The target was the Holliday junction resolvase of homologous recombination.

Target sequence: MQTKNKTRSQIGRMSRNKGKIGEREVAHMFIDNGFPDAHRSAQCRGNSKDGEADVAGVPGIHIEVKRVEKLNLELAMQQAVRDSELQKDGKPTVIHRKNGGDWLVTMKFEDWMELFKKWADG

Starting minibinder sequence: SLTIYEQVSLAMERFARESGTPDEAIARLLAWVLRRAAESDEPDEWLEGFETVVRAYRVRLAAQ

Structure prediction before any mutation:
Amino acid sequence: MQTKNKTRSQIGRMSRNKGKIGEREVAHMFIDNGFPDAHRSAQCRGNSKDGEADVAGVPGIHIEVKRVEKLNLELAMQQAVRDSELQKDGKPTVIHRKNGGDWLVTMKFEDWMELFKKWADG
Amino acid sequence: SLTIYEQVSLAMERFARESGTPDEAIARLLAWVLRRAAESDEPDEWLEGFETVVRAYRVRLAAQ
């Protein structure tokens, strides 16, 4: 007979740990790229505010992190838009990857175009 | 109340001011964080805070 699955408390803890790993990875990438204030917003027990970005300390963007094999990108962007409007903390940005894949960045076309114009204009 | 990240960040600033070298500051922070972790029901969050804050400190030093 196979032992049944983990308790609800164990499942909740495992889910938080997987979310933490992706968020930490992204925060450290920002630190390494010259944003030393970057950090996970929820670095204490159960304490993200409603709509708080997953990574804070990066000016101008509201960051949601998704490290998942199947991503509903439109739903993730809708969440990011709603939460960035609540927090007023920048352009909604989903940073995401699959296991073994590159980190990708998704934002609204108009937000990306604003950045691209500045970079291309040199 | 301050988050763990905020508490570790403030401690890093204090130890950076008080210590003669960056390595001394980091060692003092580690000792302080380990004490806080031992008193906490979330010790992994304290250790993660240490890692994140020290990473930022090293980047700031390299930029000077």

All structures and binding effects described here were predicted by computation, not measured.

## Variant 1

Gly49Phe gave much lower predicted affinity than the starting design, which remained the reference. Gly49, in binder helix 3, had only grazed target Gln43. With phenylalanine there, the binder could not be placed reliably on the target, so no new contacts were available to explain the loss.

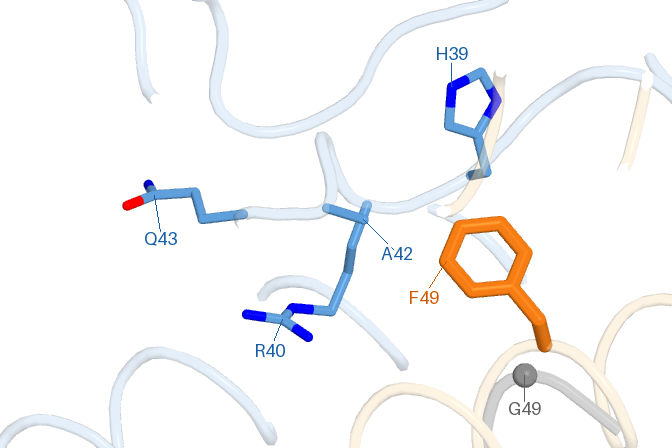
Gly49Phe near target His39, Arg40, Ala42 and Gln43, with the old side chain gray, the new one orange and target residues blue. Here and below, any dashes link polar atoms that lie close in one sampled model; the text counts only contacts that most of the models share.

## Variant 2

Glu48Ile/Glu51Gln/Arg55Pro came out far behind in the prediction. In the reference's helix 3, Glu48 formed salt bridges with target Arg24 and Arg40, Glu51 rested against target His28, and Arg55 paired with target Asp32. The variant had no dependable binding geometry. Lost charge pairing and a helix-disrupting proline were both plausible causes.

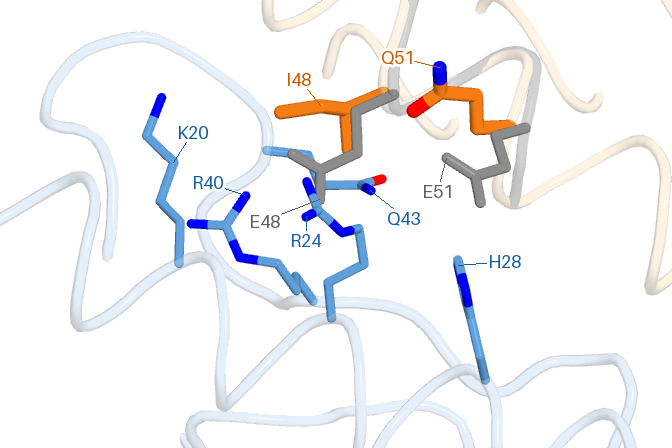
Glu48Ile and Glu51Gln laid onto the reference's pose, near target Lys20, Arg24, His28 and Arg40.

## Variant 3

With Tyr5Phe, predicted affinity was far lower. Tyr5, in binder helix 1, had lain against target His39 and Gln43, and no convincing complex emerged after the edit. Since phenylalanine keeps the ring and lacks only the hydroxyl, that polar group probably mattered.

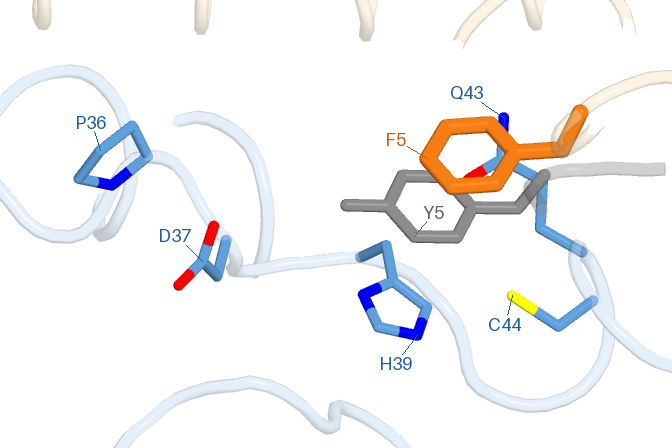
Tyr5Phe beside target Pro36, Asp37, His39 and Gln43.

## Variant 4

Ile4Arg/Arg55Gln fell behind the reference in the prediction. Ile4 in binder helix 1 had touched target Cys44, while binder Arg55 had lain across target His28 and Ile31 and paired with Asp32. Neutral glutamine cannot form that salt bridge, but the variant's placement was uncertain and either edit could have been responsible.

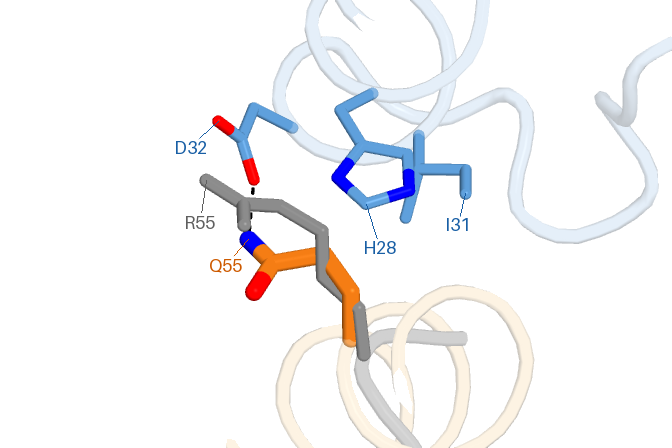
Arg55Gln with target His28, Ile31 and Asp32.

## Variant 5

For Glu42Arg/Glu51Asp/Arg55Lys, predicted affinity was much lower. Binder loop residue Glu42 had contacted target Arg45, so an arginine there may have been repelled. The helix 3 edits kept their charges but shortened side chains that had met target His28. No reliable complex was obtained, and these effects could not be separated.

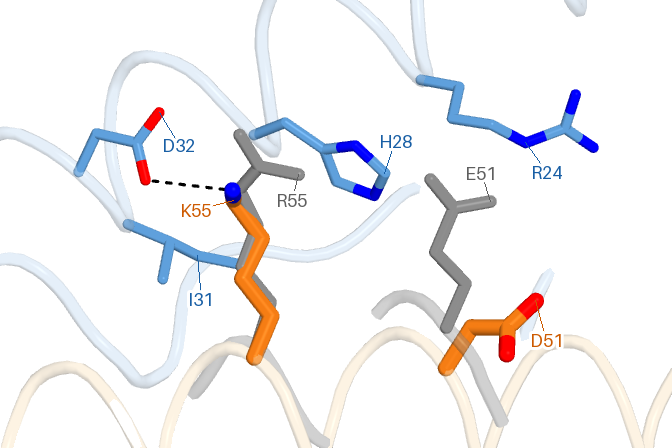
Arg55Lys and Glu51Asp near target Arg24, His28, Ile31 and Asp32.

## Variant 6

Gly49Gln came out ahead in the prediction and became the reference. Where glycine had brushed target Gln43, glutamine made light contact with target His39 and Arg40. Meanwhile, the salt bridges from binder Glu45 to target Lys20 and from binder Glu48 to target Arg24 disappeared. The contacts did not clearly explain the gain.

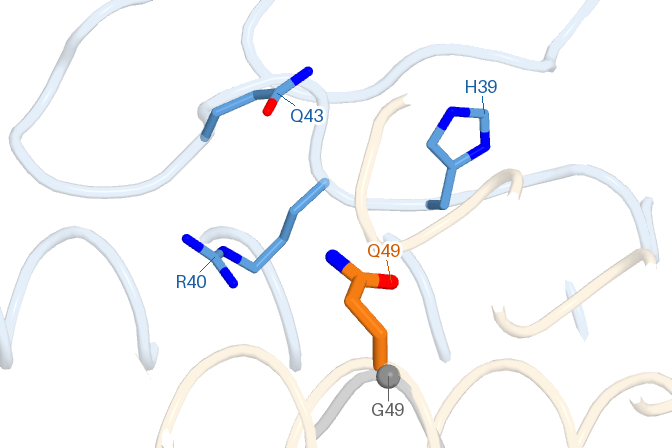
Gly49Gln alongside target His39, Arg40 and Gln43.

## Variant 7

Tyr5Asn lowered predicted affinity sharply. In the new reference, binder Tyr5 hydrogen-bonded to the backbone of target Asp37 and leaned on His39; the variant found no well-defined position. Asparagine is polar but short. Taken with Tyr5Phe, this suggested that the site needed both the ring and the hydroxyl at its tip.

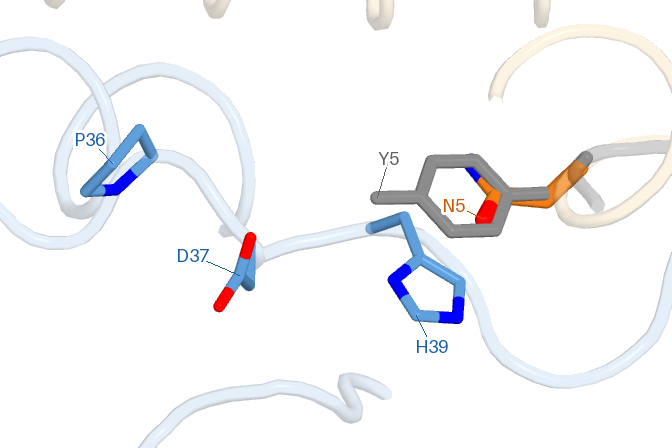
Tyr5Asn next to target Pro36, Asp37 and His39.

## Variant 8

The prediction put Glu51Arg far behind the reference. Binder Glu51 had only skimmed target His28, yet the edited binder could not be positioned with confidence. So slight a contact hardly explained the loss, though reversing the charge near target Arg24 may have introduced repulsion.

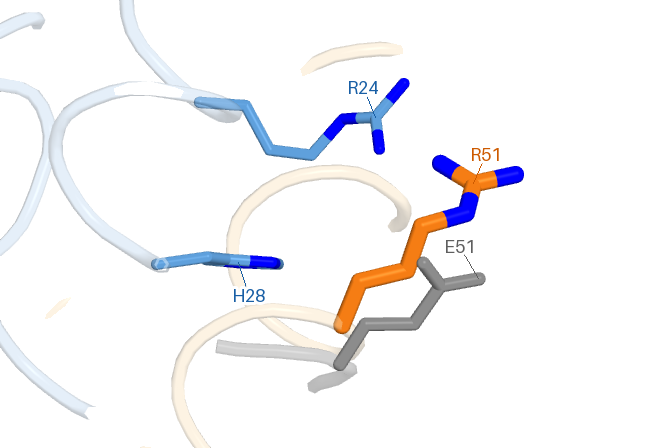
Glu51Arg with target Arg24 and His28.

## Variant 9

Ser9Lys/Ala56Gly had much higher predicted affinity, and both edits were carried forward. Ser9 in binder helix 1 had made no lasting contact, whereas lysine reached target Asp37 to form a salt bridge. In helix 3, glycine kept only a trace of alanine's packing against target Ile31 and Pro36, and binder Thr52 stopped packing against target His28. The new charge pair seemed the likelier benefit, but neither edit was tried alone.

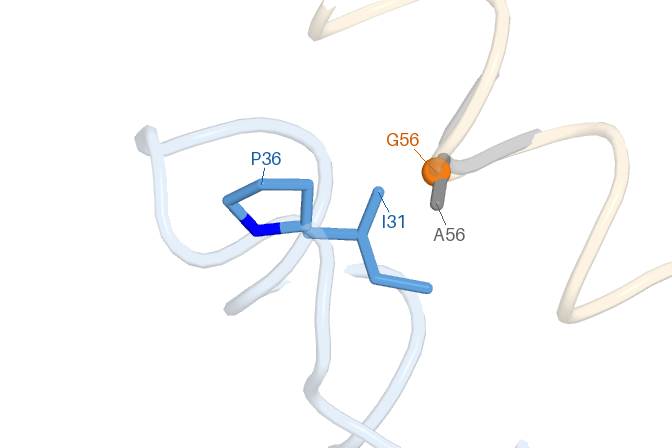
Ala56Gly beside target Ile31 and Pro36.

## Variant 10

Predicted affinity was far lower with Glu48His. Binder Glu48 had lain against target Arg24 and formed a salt bridge with Arg40. Histidine kept the Arg24 packing and added a hydrogen bond to it, but lost the link to Arg40. A negative charge appeared to suit these target arginines better than a mostly neutral ring.

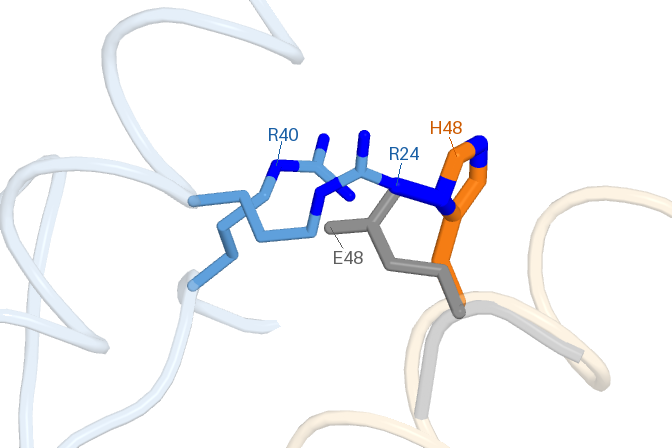
Glu48His with target Arg24 and Arg40.

## Variant 11

Lys9Met/Glu51Leu/Thr52Tyr finished far behind in the prediction. Methionine gave up the salt bridge to target Asp37, and binder position 51 had no persistent contact before or after. In helix 3, Thr52 had hydrogen-bonded to target His28; tyrosine instead spread across target Ala27, His28, Ile31, His39 and Arg40.

Elsewhere, binder Glu45 lost its salt bridge to target Arg40, although gains included a restored pairing of binder Glu48 with target Arg24. The broader packing apparently did not make up for the polar interactions lost, but no single edit could be blamed.

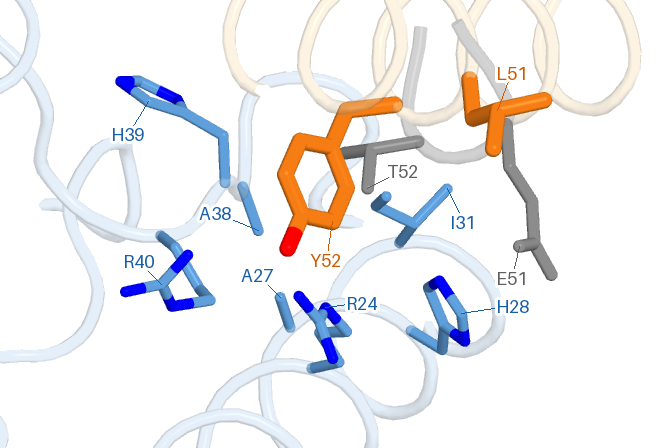
Thr52Tyr and Glu51Leu near target Ala27, His28, Ile31, His39 and Arg40.

## Variant 12

Thr21Ser/Leu34Lys/Gln49Phe showed higher predicted affinity and became the reference. Binder positions 21, in a loop, and 34, in helix 2, had no regular target contact in either design. Phe49 settled against target Arg40, which glutamine had only brushed, and binder Thr52 regained its packing with target His28.

An aromatic ring can lie favorably against arginine, although the other edits may also have contributed. Phe49 had been strongly disfavored in the starting design, so its effect seemed to depend on the rest of the binder.

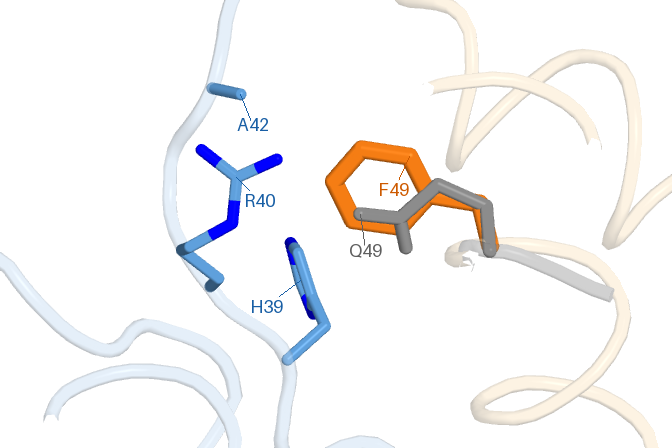
Gln49Phe alongside target His39, Arg40 and Ala42.

## Variant 13

Glu45Arg/Gly56Trp trailed the reference by a wide margin in the prediction. Glu45 in binder helix 3 had formed salt bridges with target Lys20 and Arg40, while Gly56 sat lightly against target Ile31 and Pro36. The variant yielded no trustworthy complex. Charge repulsion, crowding by the large tryptophan, or both could have accounted for this.

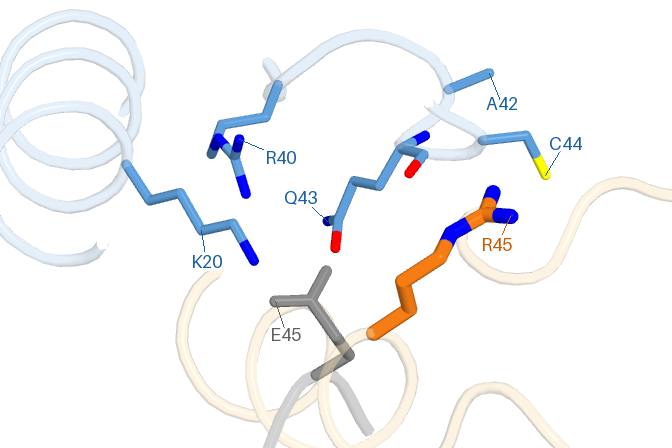
Glu45Arg near target Lys20, Arg40, Ala42 and Gln43.

## Variant 14

Ile4Val/Glu48Asp/Arg60Lys left predicted affinity about the same, and the reference was kept. Binder position 4 made no sustained contact either way. In helix 3, Asp48 paired with target Arg24 and Arg40, and Lys60 preserved arginine's packing against target Pro36 and salt bridge to Asp37. At binder positions 48 and 60, charge seemed more important than exact shape.

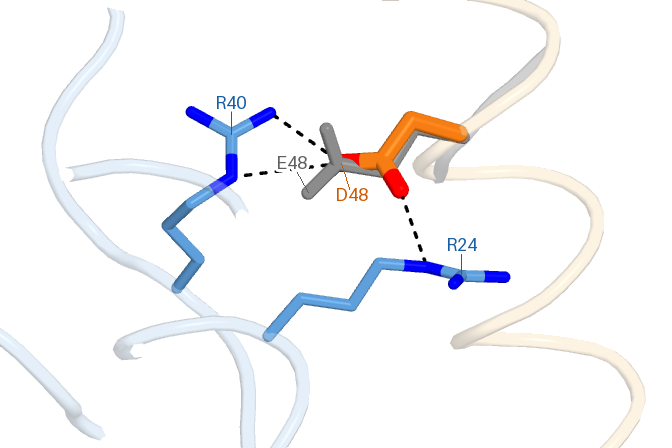
Glu48Asp beside target Arg24 and Arg40.

## Variant 15

Thr3Asp/Gln7Arg/Glu42Asp came out roughly level in the prediction and was not carried forward. In the binder's loops, Asp3 met target Ala42 more fully than threonine had, while Asp42 lost glutamate's faint contacts with target Cys44 and Arg45. Position 7 in helix 1 stayed unengaged. These peripheral changes were probably minor or offsetting.

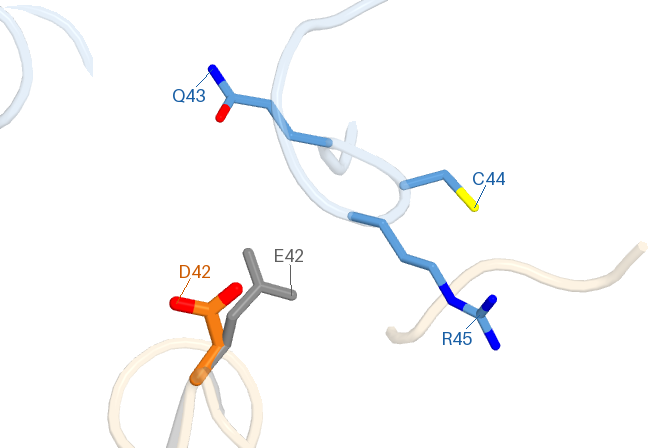
Glu42Asp with target Gln43, Cys44 and Arg45.

## Variant 16

After Gln7Val, predicted affinity was essentially unchanged, and the reference stood. Neither side chain at this binder position held a stable contact with the target, which likely explained the tolerance.

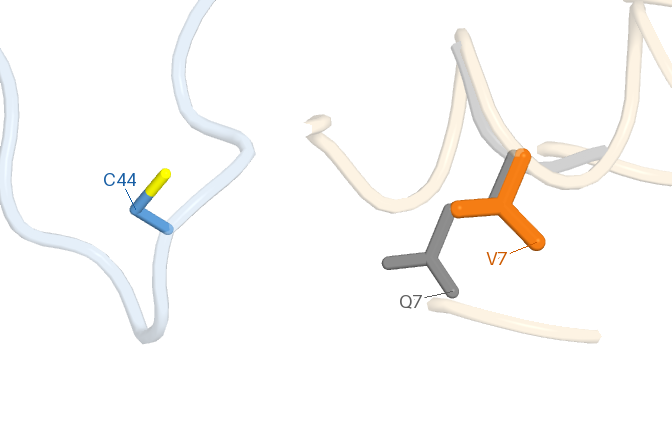
Gln7Val shown with target Cys44.

## Variant 17

Glu45Lys gave lower predicted affinity and was not kept. Binder Glu45's salt bridges to target Lys20 and Arg40 gave way to glancing contacts with target Arg40, Ala42 and Gln43. This single edit supported the inference that the basic patch preferred an acidic partner.

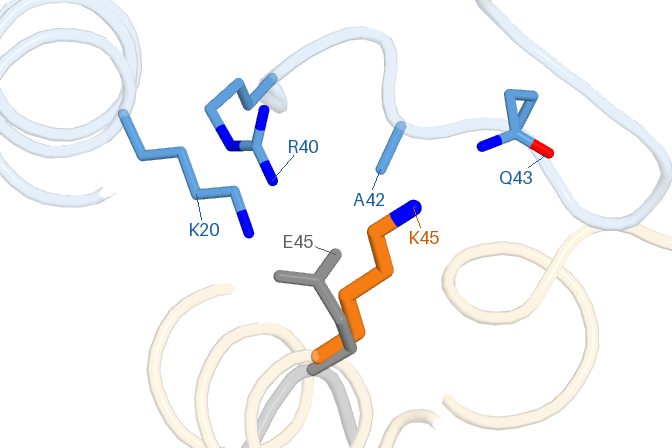
Glu45Lys near target Lys20, Arg40, Ala42 and Gln43.

## Final design

Variant 12 was the best overall, with much higher predicted affinity than the start and a confidently modelled interface. It carried Ser9Lys/Thr21Ser/Leu34Lys/Gly49Phe/Ala56Gly.

Final sequence: SLTIYEQVKLAMERFARESGSPDEAIARLLAWVKRRAAESDEPDEWLEFFETVVRGYRVRLAAQ

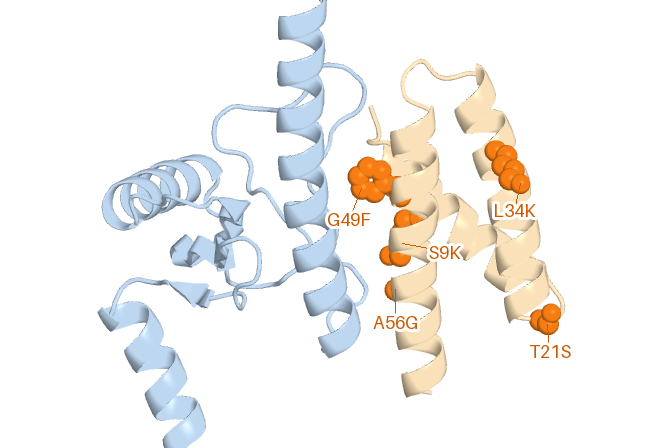
The whole final complex, with the target pale blue, the binder pale orange and side chains that differ from the start as orange spheres.

## What the predictions favored

The predictions favored acidic binder residues facing the target's basic patch. In the final model, binder Glu45 paired with target Lys20 and Arg40, binder Glu48 with target Arg40, binder Glu51 with target Arg24, and binder Asp41 with target Arg45. Aspartate also appeared acceptable at position 48.

The middle of helix 3 offered Phe49 to target Arg40, a context-dependent choice, and small, polar Thr52 to target His28 and His39. Farther along, binder Val59 covered target Ile31, and position 56 stayed small.

The target's acidic residues were best met by positive side chains: binder Arg55 for target Asp32, and binder Lys9 plus arginine or lysine at position 60 for target Asp37. At binder position 5, tyrosine was preferred, joining a ring against target His39 with a hydrogen bond to the Asp37 backbone.

The predictions argued against replacing binder Tyr5, putting positive charge at 45 or 51, or removing the negative charge at 48. Replacing Arg55 and adding bulk at 52 or 56 also looked unfavorable, though those edits were only tried alongside others.